# Mutating a nanobody against a bacterial receiver domain protein

## The starting design

The starting design was a 120-residue nanobody (VHH) modelled against a bacterial cyclic-phosphate processing Receiver domain-containing protein. All structures and outcomes here are computed predictions, with no measurements behind them.

Target sequence: MKIFLDDERVPPKDWTLVRWPNEAIELLKTEKVSIISLDHDLGNDEKGTGYDVILWIEEAVATTNYDPPQILVHSANTSARQKMQAGILNINRLLKLRA

Starting nanobody: QVQLQESGGGLVQAGGSLRLSCAASGSTSSIFEVGWYRQAPGKEREQVAGIFSGGTTYYADSVKGRFTISRDNDTVYLQMNSLKPEDTAVYYCAATVIGSGRYVTPEEYWGQGTQVTVSS

A model of the two together, with the target as the first chain:
């Protein structure tokens, strides 16, 4: 399963559109997701951002044997992209330590 | 690896048109998205358009109806119509690449930028 977290964009063909971070996280818990692409700004920061998904994956990798998907970022917000990419690098570091 | 070469920038009168090109070479089959970004002096870089490998497009609200992104093989175009002085910026193309699956870090490749100047 490939999931696309966004509030406005049409997803690529054969990708599942998800609106909110909690919906993405519920799918990630199934461990059937192979690739996820994250927007950051979802129109209501009190309902969360794409960064919340990265934080959830980081915690899951840090505290369990969770096998994360490949993580892509498609946010138009440049400073958010940099923050999200730094989070993804930390997840990679945690994965290397488990091995 | 992916190399990106931008072209087509220049000086144009308000209301005019320009067509930017982004030629991709290297491992282009792994590209997930090609985006066009712009940065005006003193402002943050913003994405104005994007095209995904399956052909789906994205546009920022500030350019909807005026800009069109398209792809022909390994070249991505940005057609810019009804240009305004506010569109003056350095325009960059960038490619996001799907990795091999052992690393969760996205790979991004950027062009060198091309100047677009819209005079009133």
């Amino acid at each position: 399963m490939k999931i696309f977290l966004d509030d406005e964009r049409v997803p690529p063909k054969d990708w599942t559109l998800v609106r909110w971070p909690n919906e993405a996280i519920e799918l990630l818990k199934t461990e059937k997701v192979s690739i996820i692409s994250l927007d950051h700004d979802l129109g209501n920061d009190e309902k969360g951002t794409g960064y919340d998904v990265i934080l959830w994956i980081e915690e899951a990798v840090a505290t369990t044997n969770y096998d994360p998907p490949q993580i892509l970022v498609h946010s138009a917000n440049t400073s958010a992209r940099q923050k999200m990419q730094a989070g993804i690098l930390n997840i990679n570091r945690l994965l290397k330590l488990r091995a | 690896q992916v190399q990106l070469q931008e072209s087509g920038g220049g000086l144009v009168q308000a209301g005019g048109s320009l067509r930017l090109s982004c030629a991709a070479s290297g491992s282009t089959s792994s590209i997930f998205e090609v985006g066009w970004y712009r940065q005006a002096p003193g402002k943050e870089r913003e994405q104005v358009a994007g095209i995904f490998s399956g052909g789906t497009t994205y546009y920022a609200d500030s350019v909807k109806g005026r800009f069109t992104i398209s792809r022909d093989n390994d070249t991505v175009y940005l057609q810019m119509n009804s240009l305004k002085p506010e569109d003056t910026a350095v325009y960059y193309c960038a490619a996001t690449v799907i990795g091999s699956g052992r690393y969760v870090t996205p790979e991004e490749y950027w062009g060198q930028g091309t100047q677009v100047t819209v005079s009133s």

Numbering runs sequentially along each chain and follows no antibody scheme. In CDR1, Phe32 lay against target Pro12, Trp15, Ser37 and Leu72. In CDR2, Phe52, Thr56 and Tyr58 met residues near the target's N terminus. CDR3 reached the target strand carrying Gln70 and Ile71, along with helical residues from Arg81 to Lys96. Framework residues Arg45 and Gln47 contacted target Thr78 and Ala76.

Each design was made from the best one so far, called the parent sequence, and compared with it.

## Design 1: phenylalanine 32 to methionine

Binder Phe32 rested on target Pro12, Trp15, Ser37 and Leu72. Methionine there gave a poorer predicted binder, and the parent sequence was kept. The variant could not be placed reliably on the target. A flat ring probably suits the proline and tryptophan of this patch better than a flexible chain does.

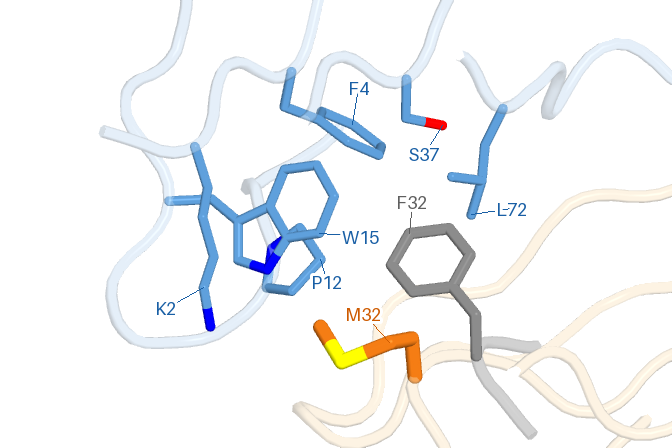
Phenylalanine 32 to methionine, with the old side chain in gray, the new one in orange, and target residues including Pro12, Trp15 and Leu72 in blue. Each close-up shows one of several predicted models, with close polar atoms joined by dashes; the discussion ignores those that don't recur across predictions.

## Design 2: tyrosine 103 to arginine

Tyr103 in CDR3 lay along target Lys96. Predicted affinity decreased with arginine, so the mutation was dropped. No dependable model of the complex emerged, but a positive charge would plausibly be unwelcome beside a lysine.

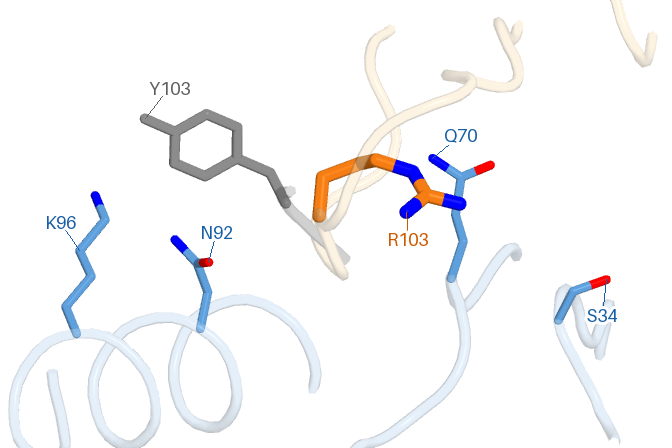
Tyrosine 103 to arginine, near target Gln70, Asn92 and Lys96.

## Design 3: tyrosine 58 to glycine

This mutation removed a CDR2 ring that leaned on target Arg9. It was predicted to be damaging and was not kept. The binding mode became uncertain. Glycine offers no side chain for packing and loosens the backbone, and either effect could have contributed.

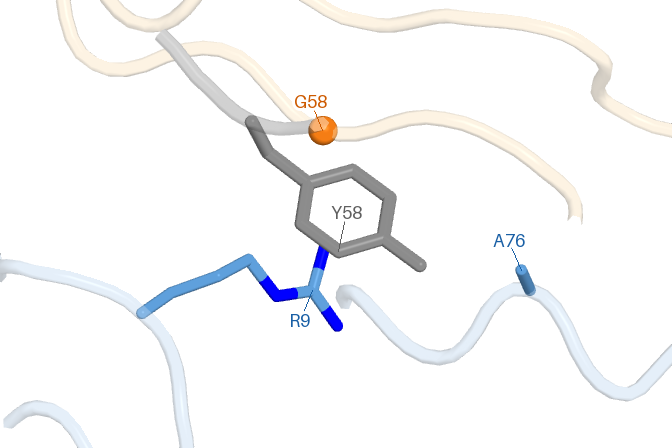
Tyrosine 58 to glycine, with target Arg9 and Ala76.

## Design 4: glycine 99 to tyrosine

Gly99 in CDR3 made a backbone hydrogen bond to target Gln70. The tyrosine variant was inferior by the score, leaving the parent sequence in place. Its position on the target was unresolved, so crowding of the loop by the large ring is only a possible explanation.

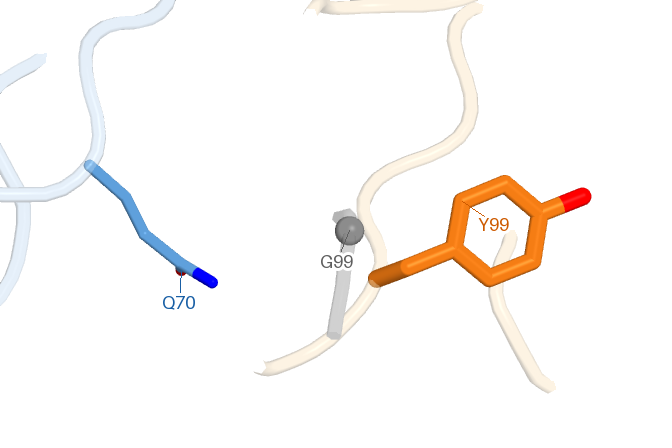
Glycine 99 to tyrosine, beside target Gln70.

## Design 5: valine 34 to methionine and valine 104 to tyrosine

Val34 in CDR1 had no consistent contact with the target, whereas Val104 in CDR3 sat among target Ile71, Ile88, Ile91 and Asn92. Together the mutations decreased predicted affinity, and both were discarded. The model gave no trustworthy arrangement. Tyrosine may have been too bulky for the isoleucine cluster, although this design could not separate the two changes.

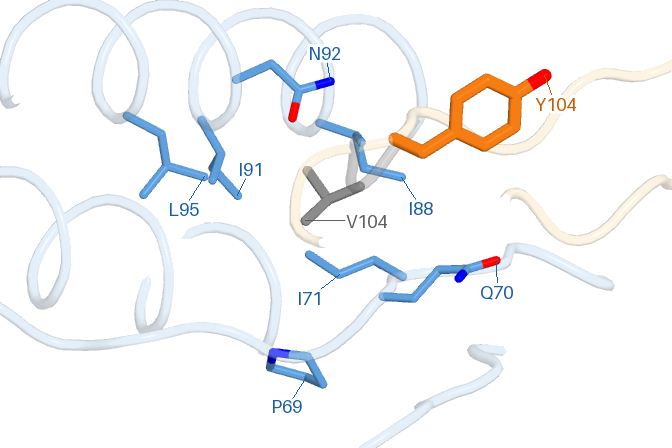
Valine 104 to tyrosine, laid onto the parent's pose among target Ile71, Ile88, Ile91 and Asn92.

## Design 6: phenylalanine 52 to methionine

Phe52 in CDR2 touched target Phe4 and Pro12. Methionine produced a far better predicted binder, which became the parent sequence.

Met52 still met target Phe4 but exchanged Pro12 for His74. Elsewhere, binder Glu44, Glu46 and Gln47 gained hydrogen bonds to target Gln82, Thr78 and Arg81, respectively. Binder Phe32, Arg45 and Gln47 lost their respective contacts with target Ser37, Thr78 and Ala76. Such widespread changes suggest that a slimmer side chain let the whole nanobody settle differently.

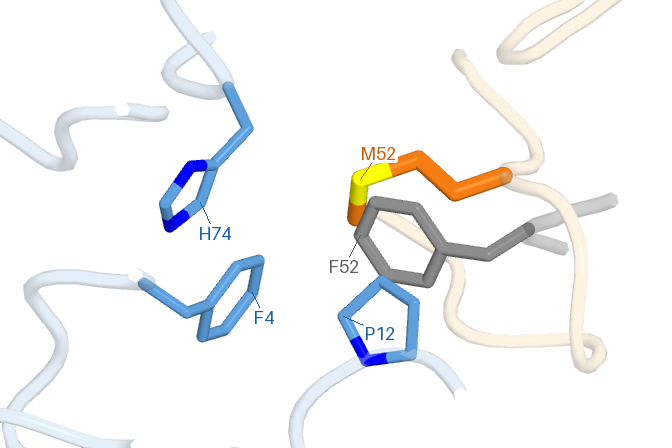
Phenylalanine 52 to methionine, with target Phe4, Pro12 and His74.

## Design 7: glycine 99 to serine and valine 104 to tyrosine

In the new parent, binder Gly99 retained its backbone bond to target Gln70. Binder Val104 nestled against target Pro68, Ile71 and Ile91, and its backbone hydrogen-bonded to the Ile71 backbone and to Asn92. Predicted affinity decreased sharply with the pair of mutations, and neither was retained. The complex could not be modelled with confidence. Added bulk at either site may have pushed CDR3 off the target strand.

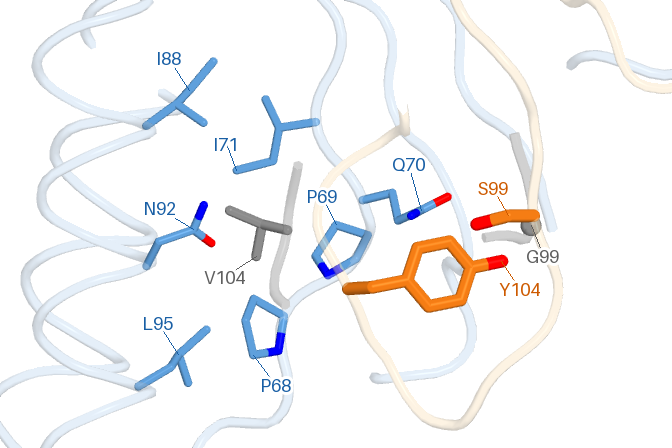
Glycine 99 to serine and valine 104 to tyrosine, laid onto the parent's pose near target Pro68, Gln70, Ile71 and Asn92.

## Design 8: glycine 54 to serine

Gly54 in CDR2 made no lasting target contact. Serine was predicted to be damaging, so the parent kept glycine. The new side chain rested against target Pro12, a gained contact that does not explain the result.

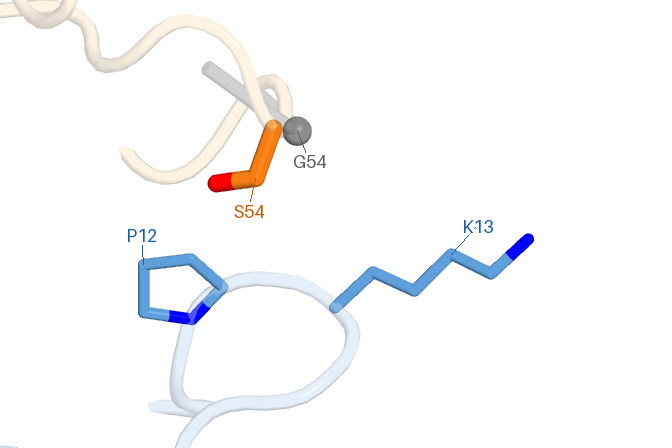
Glycine 54 to serine, near target Pro12 and Lys13.

## Design 9: methionine 52 to valine

Binder Met52 lay against target Phe4 and His74. Predicted affinity increased with valine, and this design became the parent sequence.

Val52 contacted target Pro12. Binder Phe32 regained target Ser37, and binder Thr57 formed a backbone hydrogen bond to target Arg9. In the framework, Glu46 lost its bond to target Thr78 and Gln47 its packing against target Arg81. From phenylalanine through methionine to valine, each smaller hydrophobic residue did better, perhaps because it let CDR2 approach more closely.

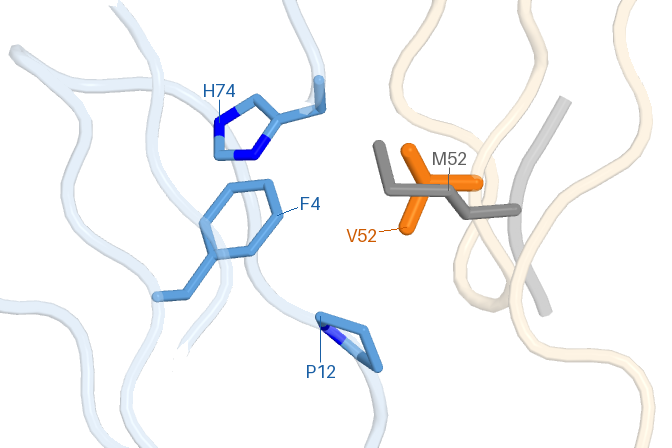
Methionine 52 to valine, with target Phe4, Pro12 and His74.

## Design 10: tyrosine 58 to phenylalanine

By now binder Tyr58 covered the target loop of His74, Ser75 and Ala76. Removing its hydroxyl made a poorer predicted binder, and tyrosine stayed. Phenylalanine touched the same residues, so the contacts leave the loss unexplained. The hydroxyl may simply suit these fairly polar surroundings.

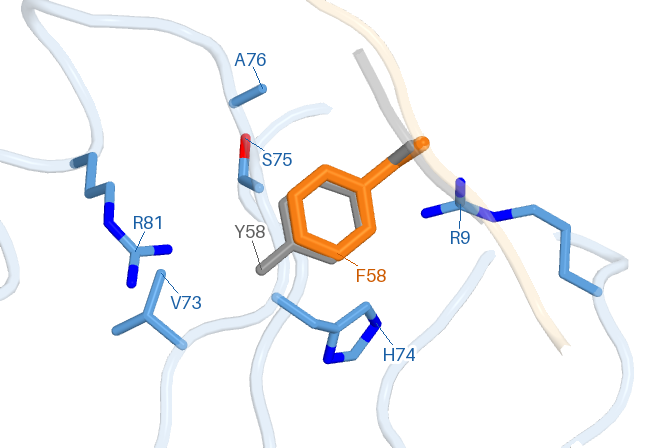
Tyrosine 58 to phenylalanine, beside target His74, Ser75 and Ala76.

## Design 11: phenylalanine 32 to leucine and tyrosine 59 to asparagine

Binder Phe32 occupied the target patch of Pro12, Trp15, Ser37 and Leu72, while Tyr59 in CDR2 only grazed target Ala76. The double mutant was far inferior by the score and was set aside. It had no well-defined placement. Loss of the ring at position 32 would agree with design 1, but the change at position 59 may also have mattered.

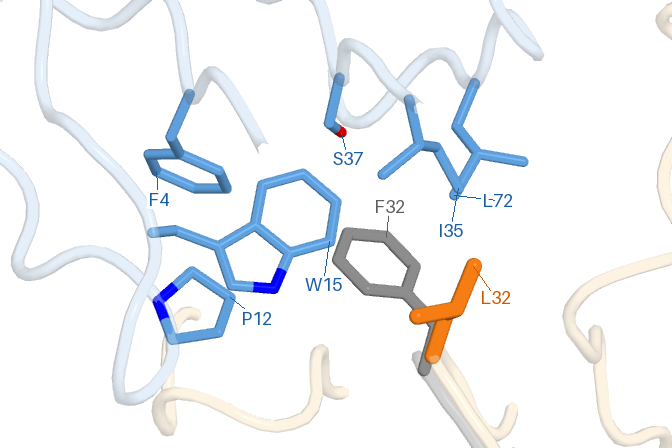
Phenylalanine 32 to leucine, among target Pro12, Trp15, Ser37 and Leu72.

## Design 12: threonine 57 to aspartate and isoleucine 98 to leucine

Thr57 in CDR2 bonded through its backbone to target Arg9, and Ile98 in CDR3 pressed against target Ile35 and Leu72. The combination was predicted to be damaging, and the parent sequence stood.

Despite its opposite charge, Asp57 hardly reached target Arg9. Leu98 kept target Ile35 but lost Leu72, and binder Ser100 lost a backbone bond to target Gln70. Both sites gave up contacts, so either mutation could have been responsible.

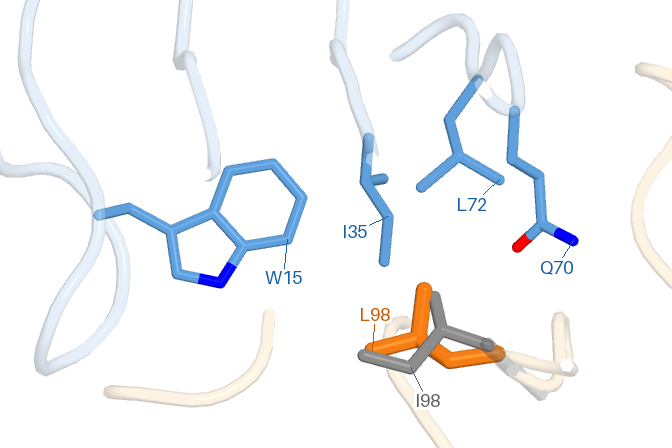
Isoleucine 98 to leucine, with target Ile35, Gln70 and Leu72.

## Design 13: serine 53 to glycine

Ser53 in CDR2 only brushed target Pro12. With glycine, predicted affinity decreased, and serine was retained. Gly53 lay in marginal contact with target Pro11 and Pro12, while binder Val52 lost its packing against Pro12. Serine may therefore have helped to hold the loop in shape for its neighbor.

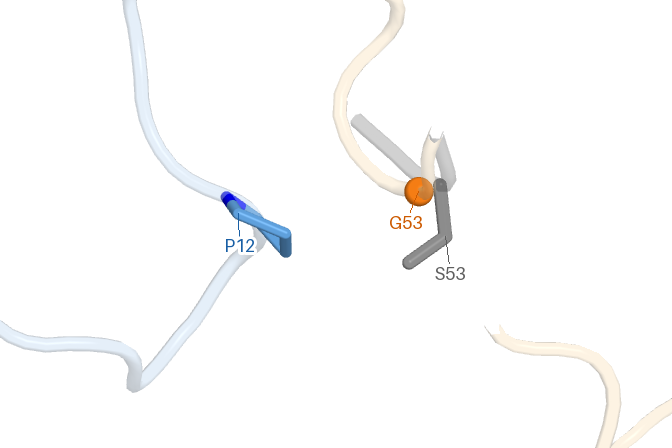
Serine 53 to glycine, next to target Pro12.

## Design 14: tyrosine 58 to glycine in the Val52 parent

The mutation of design 3 recurred, this time with binder Tyr58 on target His74, Ser75 and Ala76. The result was a far poorer predicted binder, which was not carried forward.

Gly58 scarcely met target Arg9 and Ala76. In CDR3, Ser100 and Val104 lost backbone bonds to target Gln70 and Asn92, and Tyr103 left target Leu95. New contacts, including a salt bridge from binder Glu33 to target Arg81, did not compensate. The ring probably helped to orient the entire nanobody.

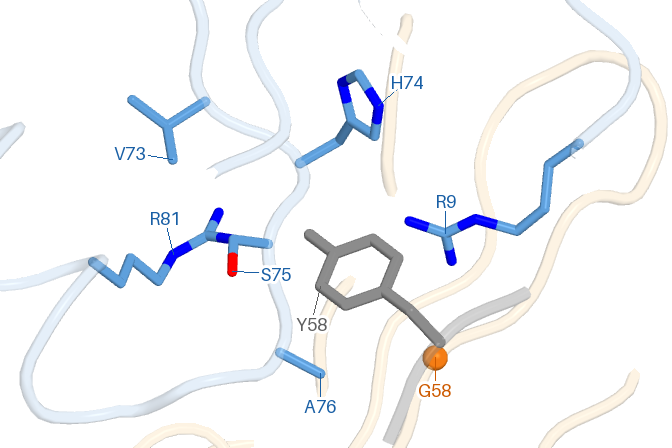
Tyrosine 58 to glycine, with target Arg9, His74, Ser75 and Ala76.

## Design 15: valine 104 to tyrosine

Here binder Val104 changed alone. It had fitted against target Pro68, Ile71 and Ile91, with backbone bonds to Ile71 and Asn92. Tyrosine was inferior by the score, and valine remained.

Tyr104 kept only a glancing contact with target Asn92. Binder Ser100 lost its bond to target Gln70 and binder Tyr103 left target Lys96, although binder Arg102 gained a salt bridge to target Asp67. The ring was probably too large to let the two backbones pair.

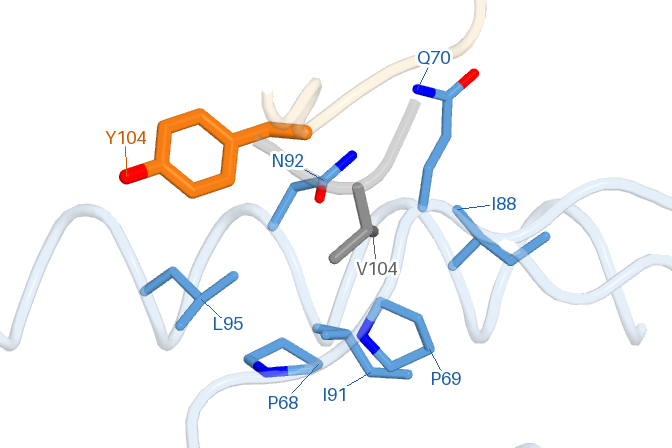
Valine 104 to tyrosine, near target Pro68, Ile91 and Asn92.

## Design 16: glycine 54 to serine and threonine 105 to serine

Binder Gly54 lightly touched target Pro12, and Thr105 in CDR3 hydrogen-bonded to target Asn92. The two serines together were predicted to be advantageous, and both entered the parent sequence.

Ser54 lay against target Val10 and Pro11 and bonded to the Val10 backbone, while Ser105 preserved the bond to target Asn92. The added bond is a plausible source of the gain, yet Ser54 alone had been unfavorable in design 8. Its effect may depend on having valine at position 52, or Ser105 may have supplied the benefit. Neither mutation can take sole credit.

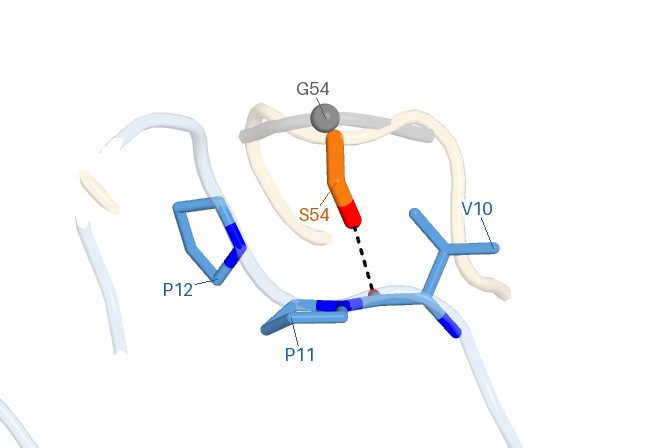
Glycine 54 to serine, with target Val10, Pro11 and Pro12.

## Design 17: serine 105 to glycine

Binder Ser105 formed a hydrogen bond to target Asn92. Predicted affinity decreased greatly with glycine, so serine was kept.

Gly105 made only faint contact with target Gln70, Ile71, Ile88 and Asn92. Binder Tyr103 came away from target Leu95 and Lys96, and binder Val104 from target Pro68, though binder Glu44 gained a bond to target Gln82. The hydroxyl shared by threonine and serine likely tethered this part of CDR3 to the helix.

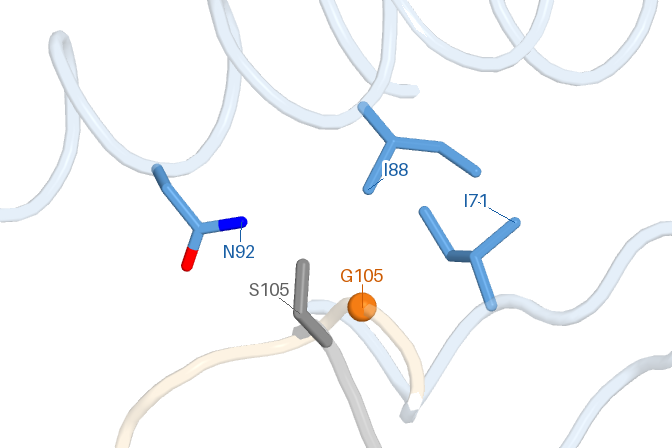
Serine 105 to glycine, near target Ile71, Ile88 and Asn92.

## The final design

Design 16 was the best overall and a far better predicted binder than the start, with a confidently modelled interface. It carried phenylalanine 52 to valine, glycine 54 to serine and threonine 105 to serine.

Final nanobody: QVQLQESGGGLVQAGGSLRLSCAASGSTSSIFEVGWYRQAPGKEREQVAGIVSSGTTYYADSVKGRFTISRDNDTVYLQMNSLKPEDTAVYYCAATVIGSGRYVSPEEYWGQGTQVTVSS

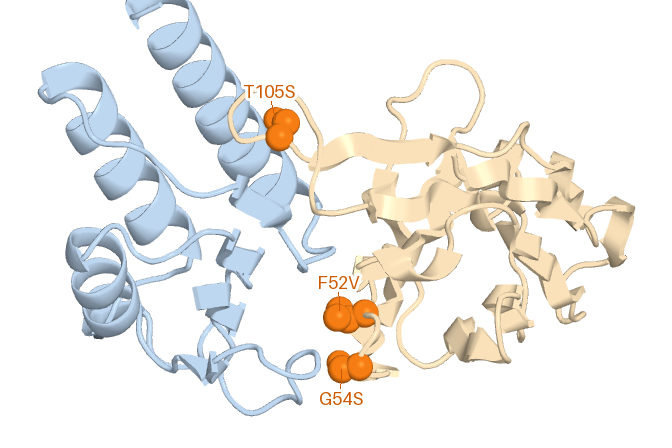
The whole final complex, with the target in pale blue, the binder in pale orange and the side chains that differ from the start as orange spheres.

## What this target wants from a binder

The predictions favored aromatic residues at three binder positions: Phe32 against target Pro12, Trp15 and Leu72, Tyr58 on the target loop from His74 to Ala76, and Tyr103 along target Leu95 and Lys96. In CDR2, they favored a compact hydrophobic residue at position 52, with serine retained at 53. Ser54, bonded to the backbone of target Val10, was favored only in the company of Val52 and Ser105.

In CDR3, the preferred model had Ile98 on target Ile35 and Leu72, Val104 paired with the backbone of target Ile71, and a small hydroxyl side chain at position 105 bonded to target Asn92.

The predictions argued against extra bulk at binder positions 52, 99 and 104, against glycine at 53, 58 and 105, and against arginine at 103. They also disfavored giving up the ring of Phe32 or even the hydroxyl of Tyr58.